# Fitting a nanobody to an Actinoplanes CdiI domain

This site on a CdiI immunity protein domain-containing protein from Actinoplanes mixes two kinds of chemistry. Tryptophan, alanine, valine and proline offer nonpolar surface across a helix and a loop, while arginine, asparagine and aspartate lie close by. A binder has to cover the first group without leaving the second short of water or polar partners.

Target sequence: MDMSDLPEPLRARMAERDARSSMKVLQDFVARYLPEADGVEEMRADFLYTAGYNVSSLRQDLKAIEAVLAERPAAGVLSRLVAWEGNWVLDDPSDEGAARFLGELAQVLREVIGRAEAG

Starting nanobody: QVQLVETGGGLVQAGGSLRLSCVASGGTFSILLMGWFRQAPGKERDFVAGIYISSGVLYYQDSVKGRFTISRDNAKNTVYLQMNSLKPEDTAVYYCKAIIRDLSSGGLGVEVWGRGTLVTVSS

Structure prediction before any mutation:
Amino acid sequence: MDMSDLPEPLRARMAERDARSSMKVLQDFVARYLPEADGVEEMRADFLYTAGYNVSSLRQDLKAIEAVLAERPAAGVLSRLVAWEGNWVLDDPSDEGAARFLGELAQVLREVIGRAEAG
Amino acid sequence: QVQLVETGGGLVQAGGSLRLSCVASGGTFSILLMGWFRQAPGKERDFVAGIYISSGVLYYQDSVKGRFTISRDNAKNTVYLQMNSLKPEDTAVYYCKAIIRDLSSGGLGVEVWGRGTLVTVSS
């Protein structure tokens, strides 16, 4: 369903619902990929493998990262997610460091998705 | 092989306090993160509080902020959870979690869990 086709009040309610589900998608993405990888390059390889059969799930993951970063979650949310749900020890453990790391993952996803769509 | 051992659980009345300890021992390692999760009957394990060991950055679940305090003694590889103003909802098995760097492996951090300590808060 295209958000632009809806009346303004309904669009606002659906956008709020989508933001909440974006956090859920991001939490699932973190749990799936972060604890299993020894670094960003191993995670890139995992994304490339997934793109071979389900690039749509990677698009959903990318959309979720971008949406969550845009809404600027409450203090502690991003840093806790990366460290304690993802087991990923950052040099900068703050929310700002977590946001930068998630932005890096979003860029890796864009590259992998772009590669899969070009072929 | 690294082990985490929790102590300090027990039965306490609502409004009371308990102090949990978690000691990491065994092998040659450096601790990157240490913290606490809890699991109530029939529920999933839930984050409670944690600490980034090198920086001292602290994390708390919203429901325990102001009531629980995490602290550490790096010389003893120990993390403490001071639990004040306890509520029946805090009843759970409390598990210690660490992310360690095992110096024998040379790799990224490895997740280690303790066996848990029961906290029961009566009304």

Numbering is sequential along each chain and follows no antibody scheme. Structures and effects on binding are all computed, and none has been tested experimentally.

At the start, the nanobody's Leu33, Phe37, Phe47 and Tyr59 gather around target Trp84, while its Lys97, Ile99 and Glu111 meet target Asn87. Each mutant of the nanobody is made from, and compared with, the best design so far.

## 1. L108W

L108W is predicted to make little difference and is not kept. Leu108 in CDR3 rests against target Asp38, which tryptophan only grazes, so the larger side chain appears to add no useful packing.

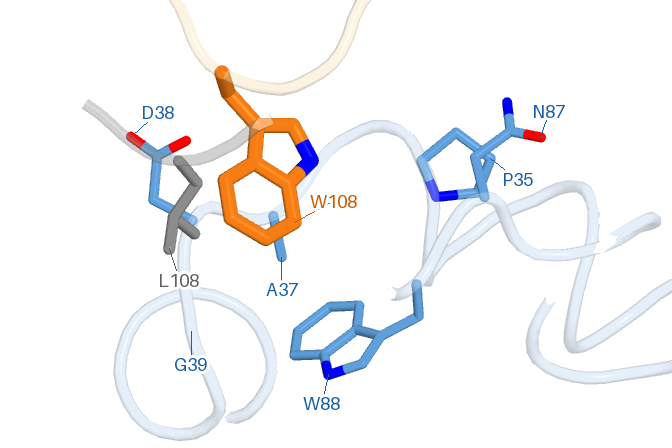
L108W, with the old side chain gray, the new one orange, and target Pro35, Ala37, Asp38 and Trp88 among the blue residues. The close-ups each come from a single predicted structure, whose polar contacts are dashed; some don't hold up in repeat predictions, and the text doesn't count them.

## 2. E111N

The E111N mutant is expected to be a weaker binder. Glu111 in CDR3 hydrogen-bonds to target Asn87, whereas the shorter, neutral asparagine cannot be placed reliably. Losing that contact may be the cost.

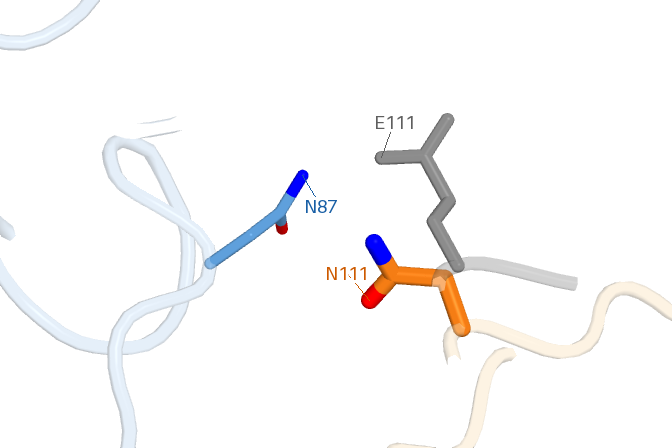
E111N beside target Asn87.

## 3. M34A

M34A is predicted to be tolerated, without gain, so the starting design stays. Both side chains at this CDR1 position only brush target Trp84. Binder Tyr52 loses its hydrogen bond to the backbone of target Leu90, apparently at little cost.

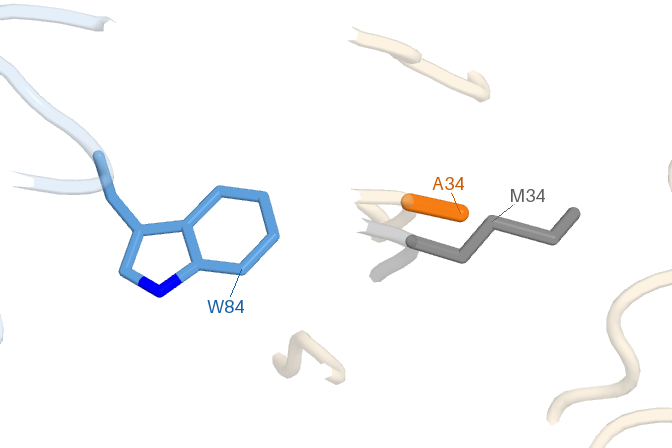
M34A near target Trp84.

## 4. Y52P

Y52P is expected to hurt. Tyr52 in CDR2 lies against target Val89 and Pro93 besides bonding to Leu90, and the proline's placement is uncertain. Proline removes the aromatic surface and may also distort the binder's backbone.

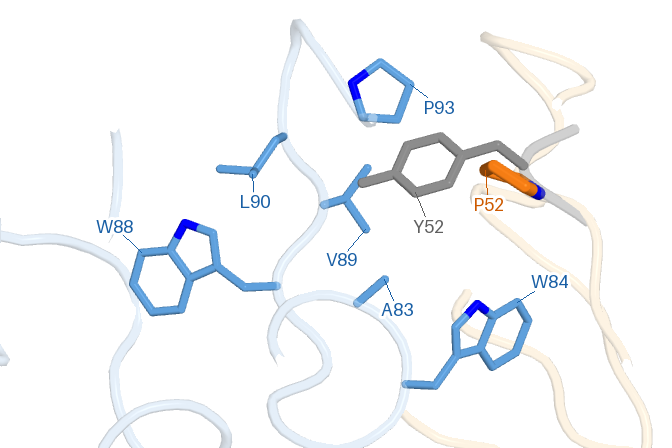
Y52P laid onto the earlier design's pose, with target Val89, Leu90 and Pro93.

## 5. I51Q/E111Y

I51Q/E111Y comes out about level in the prediction and is not carried forward. Position 51 in CDR2 hardly reaches target Trp84 with either residue. Tyr111 trades glutamate's hydrogen bond for packing against target Pro35 and Asn87, and binder Tyr52 again loses its bond to target Leu90. Packing may be an adequate substitute at 111, although the two substitutions could be offsetting each other.

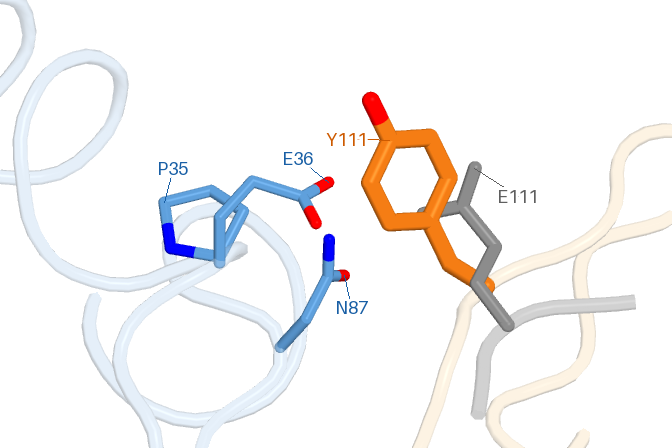
E111Y with target Pro35, Glu36 and Asn87.

## 6. G50Y/E111P

G50Y/E111P is expected to be a far stronger binder and becomes the best design so far. Gly50 in CDR2 scarcely meets target Trp84, but tyrosine lies against both Arg80 and Trp84 on the target helix, plausibly filling a gap. Pro111 packs against target Asn87 in place of the hydrogen bond.

Elsewhere, binder Lys97 and Ile99 gain packing with target Trp84, and Ile99 with target Val89. Binder Leu33 loses target Ala83, binder Phe47 loses target Trp84, and the Tyr52 hydrogen bond goes. This mutant alone cannot divide the credit between its substitutions.

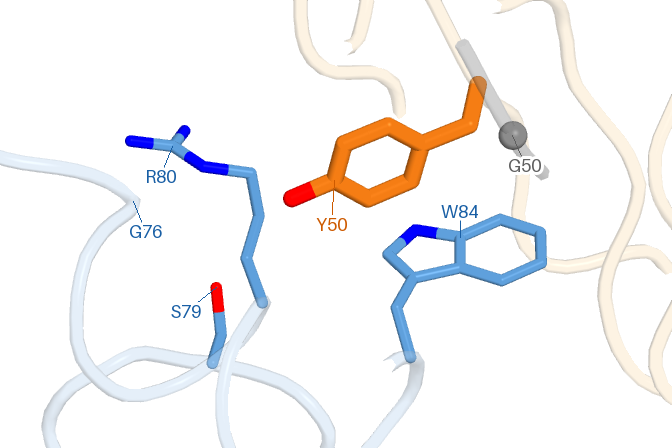
G50Y with target Gly76, Ser79, Arg80 and Trp84.

## 7. L108K

L108K leaves predicted affinity about the same, so leucine stays. Leu108 now touches target Ala37, Asp38 and Trp88. Lysine contacts target Pro35, Ala37 and Asp38 and hydrogen-bonds to the Pro35 backbone, seemingly an even exchange.

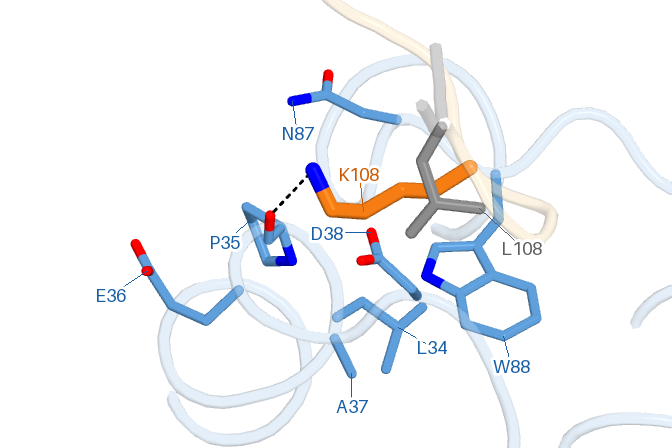
L108K with target Pro35, Ala37, Asp38 and Trp88.

## 8. P111T

P111T is predicted to be very damaging. Proline sits against target Asn87, while threonine finds no dependable position. Proline therefore seems to matter in this background, perhaps because its ring restrains the CDR3 backbone.

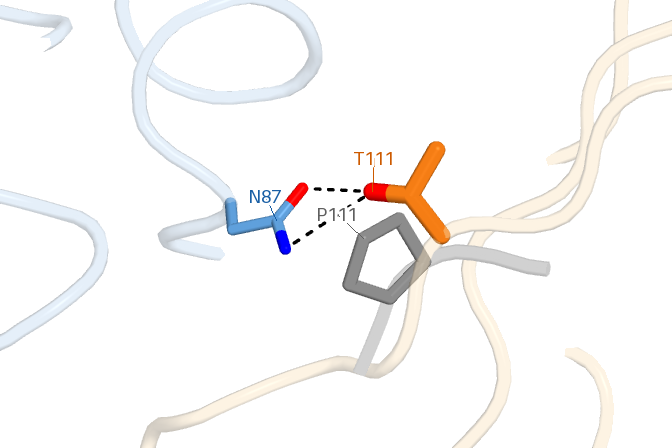
P111T beside target Asn87.

## 9. K97V

K97V is expected to reduce affinity sharply. Lys97 in CDR3 both packs against target Trp84 and hydrogen-bonds to its backbone. Valine has no well-defined placement and is probably too short to stand in.

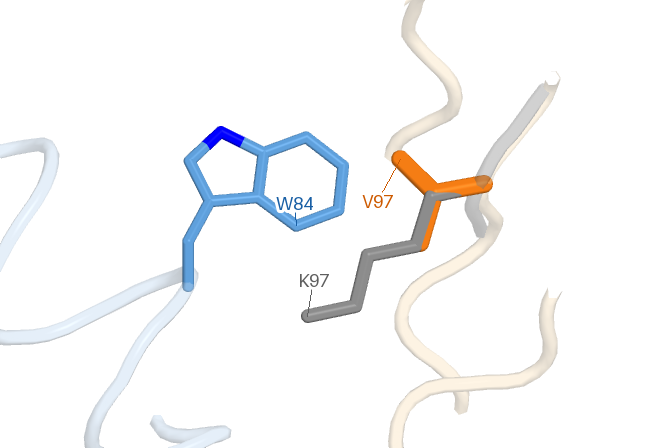
K97V laid onto the earlier design's pose, with target Trp84.

## 10. I99T

The I99T mutant comes out far behind in the prediction. Ile99 in CDR3 spans target Trp84, Asn87 and Val89, and the model cannot settle threonine there. Both residues are beta-branched, which suggests that size and nonpolar character are what count.

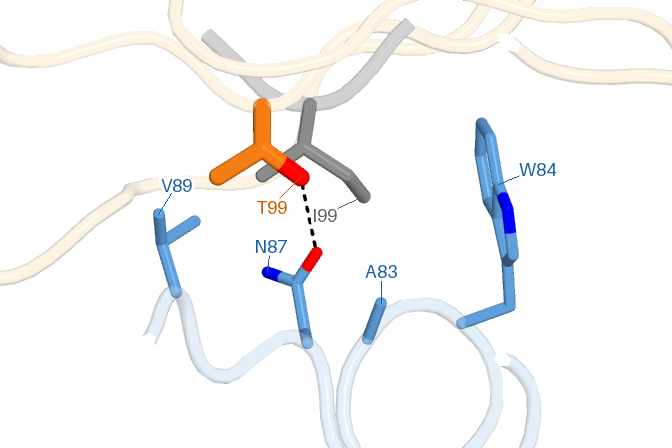
I99T with target Ala83, Trp84, Asn87 and Val89.

## 11. Y50F

Y50F is expected to hurt badly. Tyr50 lies against target Arg80 and Trp84, yet phenylalanine, with the same ring, is not reliably positioned. This implicates the hydroxyl, but no hydrogen bond is evident for it, so the contacts do not explain the loss.

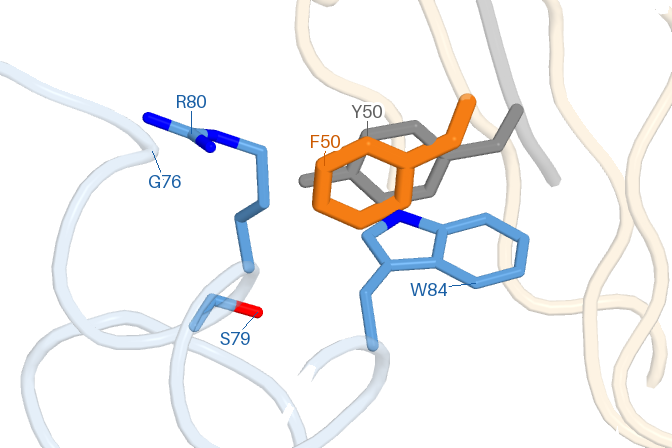
Y50F with target Gly76, Ser79, Arg80 and Trp84.

## 12. G107R

G107R is expected to enhance affinity and is carried forward. Gly107 in CDR3 has no consistent target contact. Arginine just reaches target Asp38, while binder Leu108 loses its packing there. Attraction between opposite charges or a changed loop shape could be responsible, but so faint a contact establishes neither.

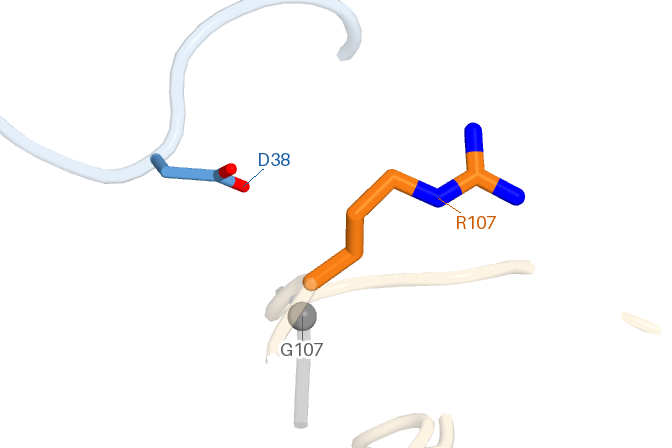
G107R near target Asp38.

## 13. L33I

With L33I, the nanobody is expected to be a weaker binder. Both isomers at this CDR1 position contact target Trp84 and Val89, so the contacts leave the result unexplained. Branching nearer the backbone may give a poorer fit.

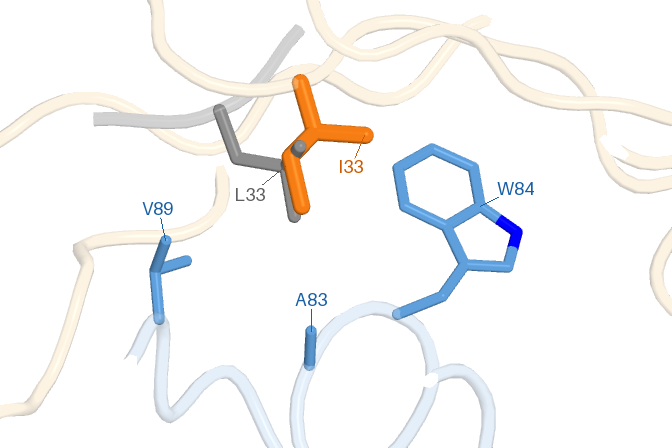
L33I with target Ala83, Trp84 and Val89.

## 14. Y52F

Y52F is predicted to be advantageous and joins the best design so far. The ring keeps target Val89 and Pro93 and adds target Ala83. Binder Leu33 regains Ala83 too, and binder Val57 meets Pro93, although binder Lys97 loses its hydrogen bond to target Trp84. The tyrosine had already lost its bond to target Leu90, so removing the hydroxyl may let the ring settle better on a nonpolar patch.

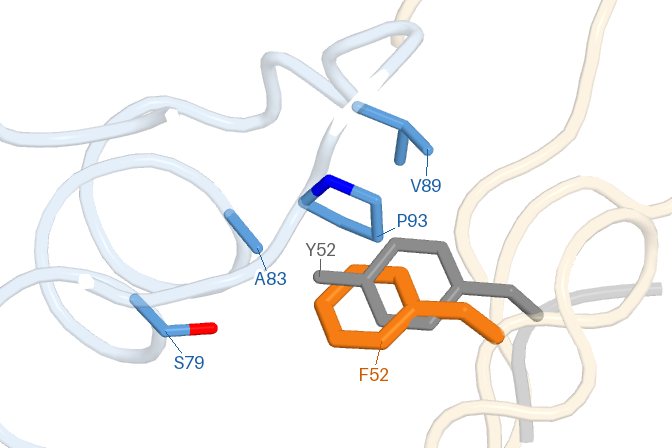
Y52F with target Ser79, Ala83, Val89 and Pro93.

## 15. I99H/P111D

I99H/P111D is expected to be a much weaker binder. Ile99 covers target Trp84, Asn87 and Val89, and Pro111 touches Asn87, but neither replacement can be located with confidence. Both put more polar groups at packing positions, and either or both could be responsible.

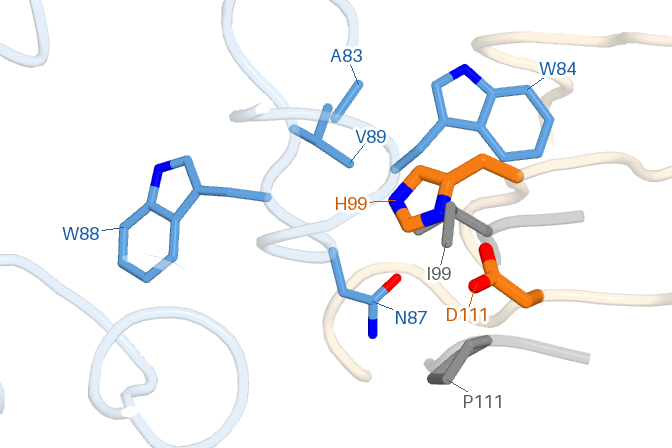
I99H/P111D with target Trp84, Asn87 and Val89.

## 16. K97I

K97I falls far behind in the prediction. Lys97 now only packs against target Trp84, yet nonpolar isoleucine finds no convincing position. Taken with valine, this suggests a need for lysine's reach or charge, or an intolerance of beta-branching, beyond any one hydrogen bond.

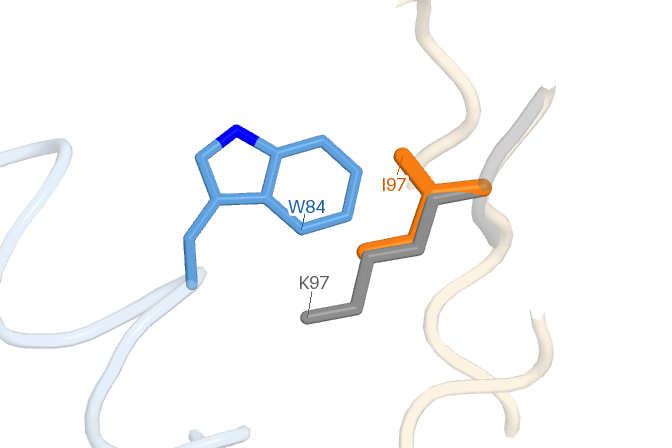
K97I laid onto the earlier design's pose, with target Trp84.

## 17. F52M

F52M is predicted to be severely damaging. Phe52 covers target Ala83, Val89 and Pro93, while methionine's position is unresolved. Being nonpolar is apparently not enough, and a flat, rigid ring probably suits this patch better than a flexible chain.

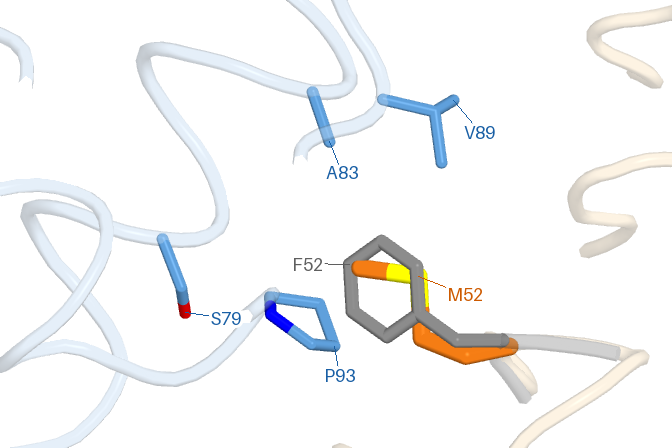
F52M with target Ser79, Ala83, Val89 and Pro93.

## What this target wants from a binder

The best design overall is G50Y/Y52F/G107R/E111P. It has a confidently modelled interface and is expected to be a far stronger binder than the start.

Final sequence: QVQLVETGGGLVQAGGSLRLSCVASGGTFSILLMGWFRQAPGKERDFVAYIFISSGVLYYQDSVKGRFTISRDNAKNTVYLQMNSLKPEDTAVYYCKAIIRDLSSGRLGVPVWGRGTLVTVSS

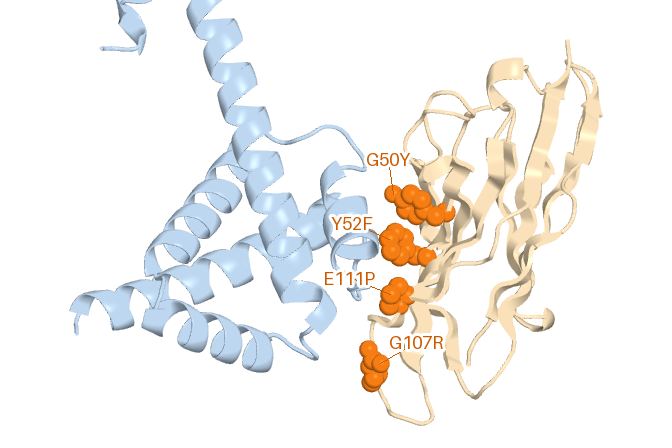
The final complex, with the target pale blue, the binder pale orange and the side chains of G50Y/Y52F/G107R/E111P as orange spheres.

The predictions favor close packing around target Trp84, supplied by binder Leu33, Phe37, Tyr50, Lys97 and Ile99. They also distinguish two aromatic positions in CDR2: tyrosine at 50, against target Arg80 and Trp84, and phenylalanine at 52, against target Ala83, Val89 and Pro93. Binder Leu32, Phe47, Ser55, Val57 and Tyr59 complete the interface but, like Phe37, were never varied.

In CDR3 the predictions favor lysine at 97, nonpolar isoleucine at 99 and, alongside Tyr50, proline at 111 against target Asn87. Near target Asp38, arginine is preferred over glycine at binder position 107, while 108 accepts leucine, tryptophan or lysine about equally.

They argue against beta-branched replacements at binder positions 33 and 97, polar replacements for Ile99 or Pro111, removing the hydroxyl at 50, and giving up the aromatic ring at 52.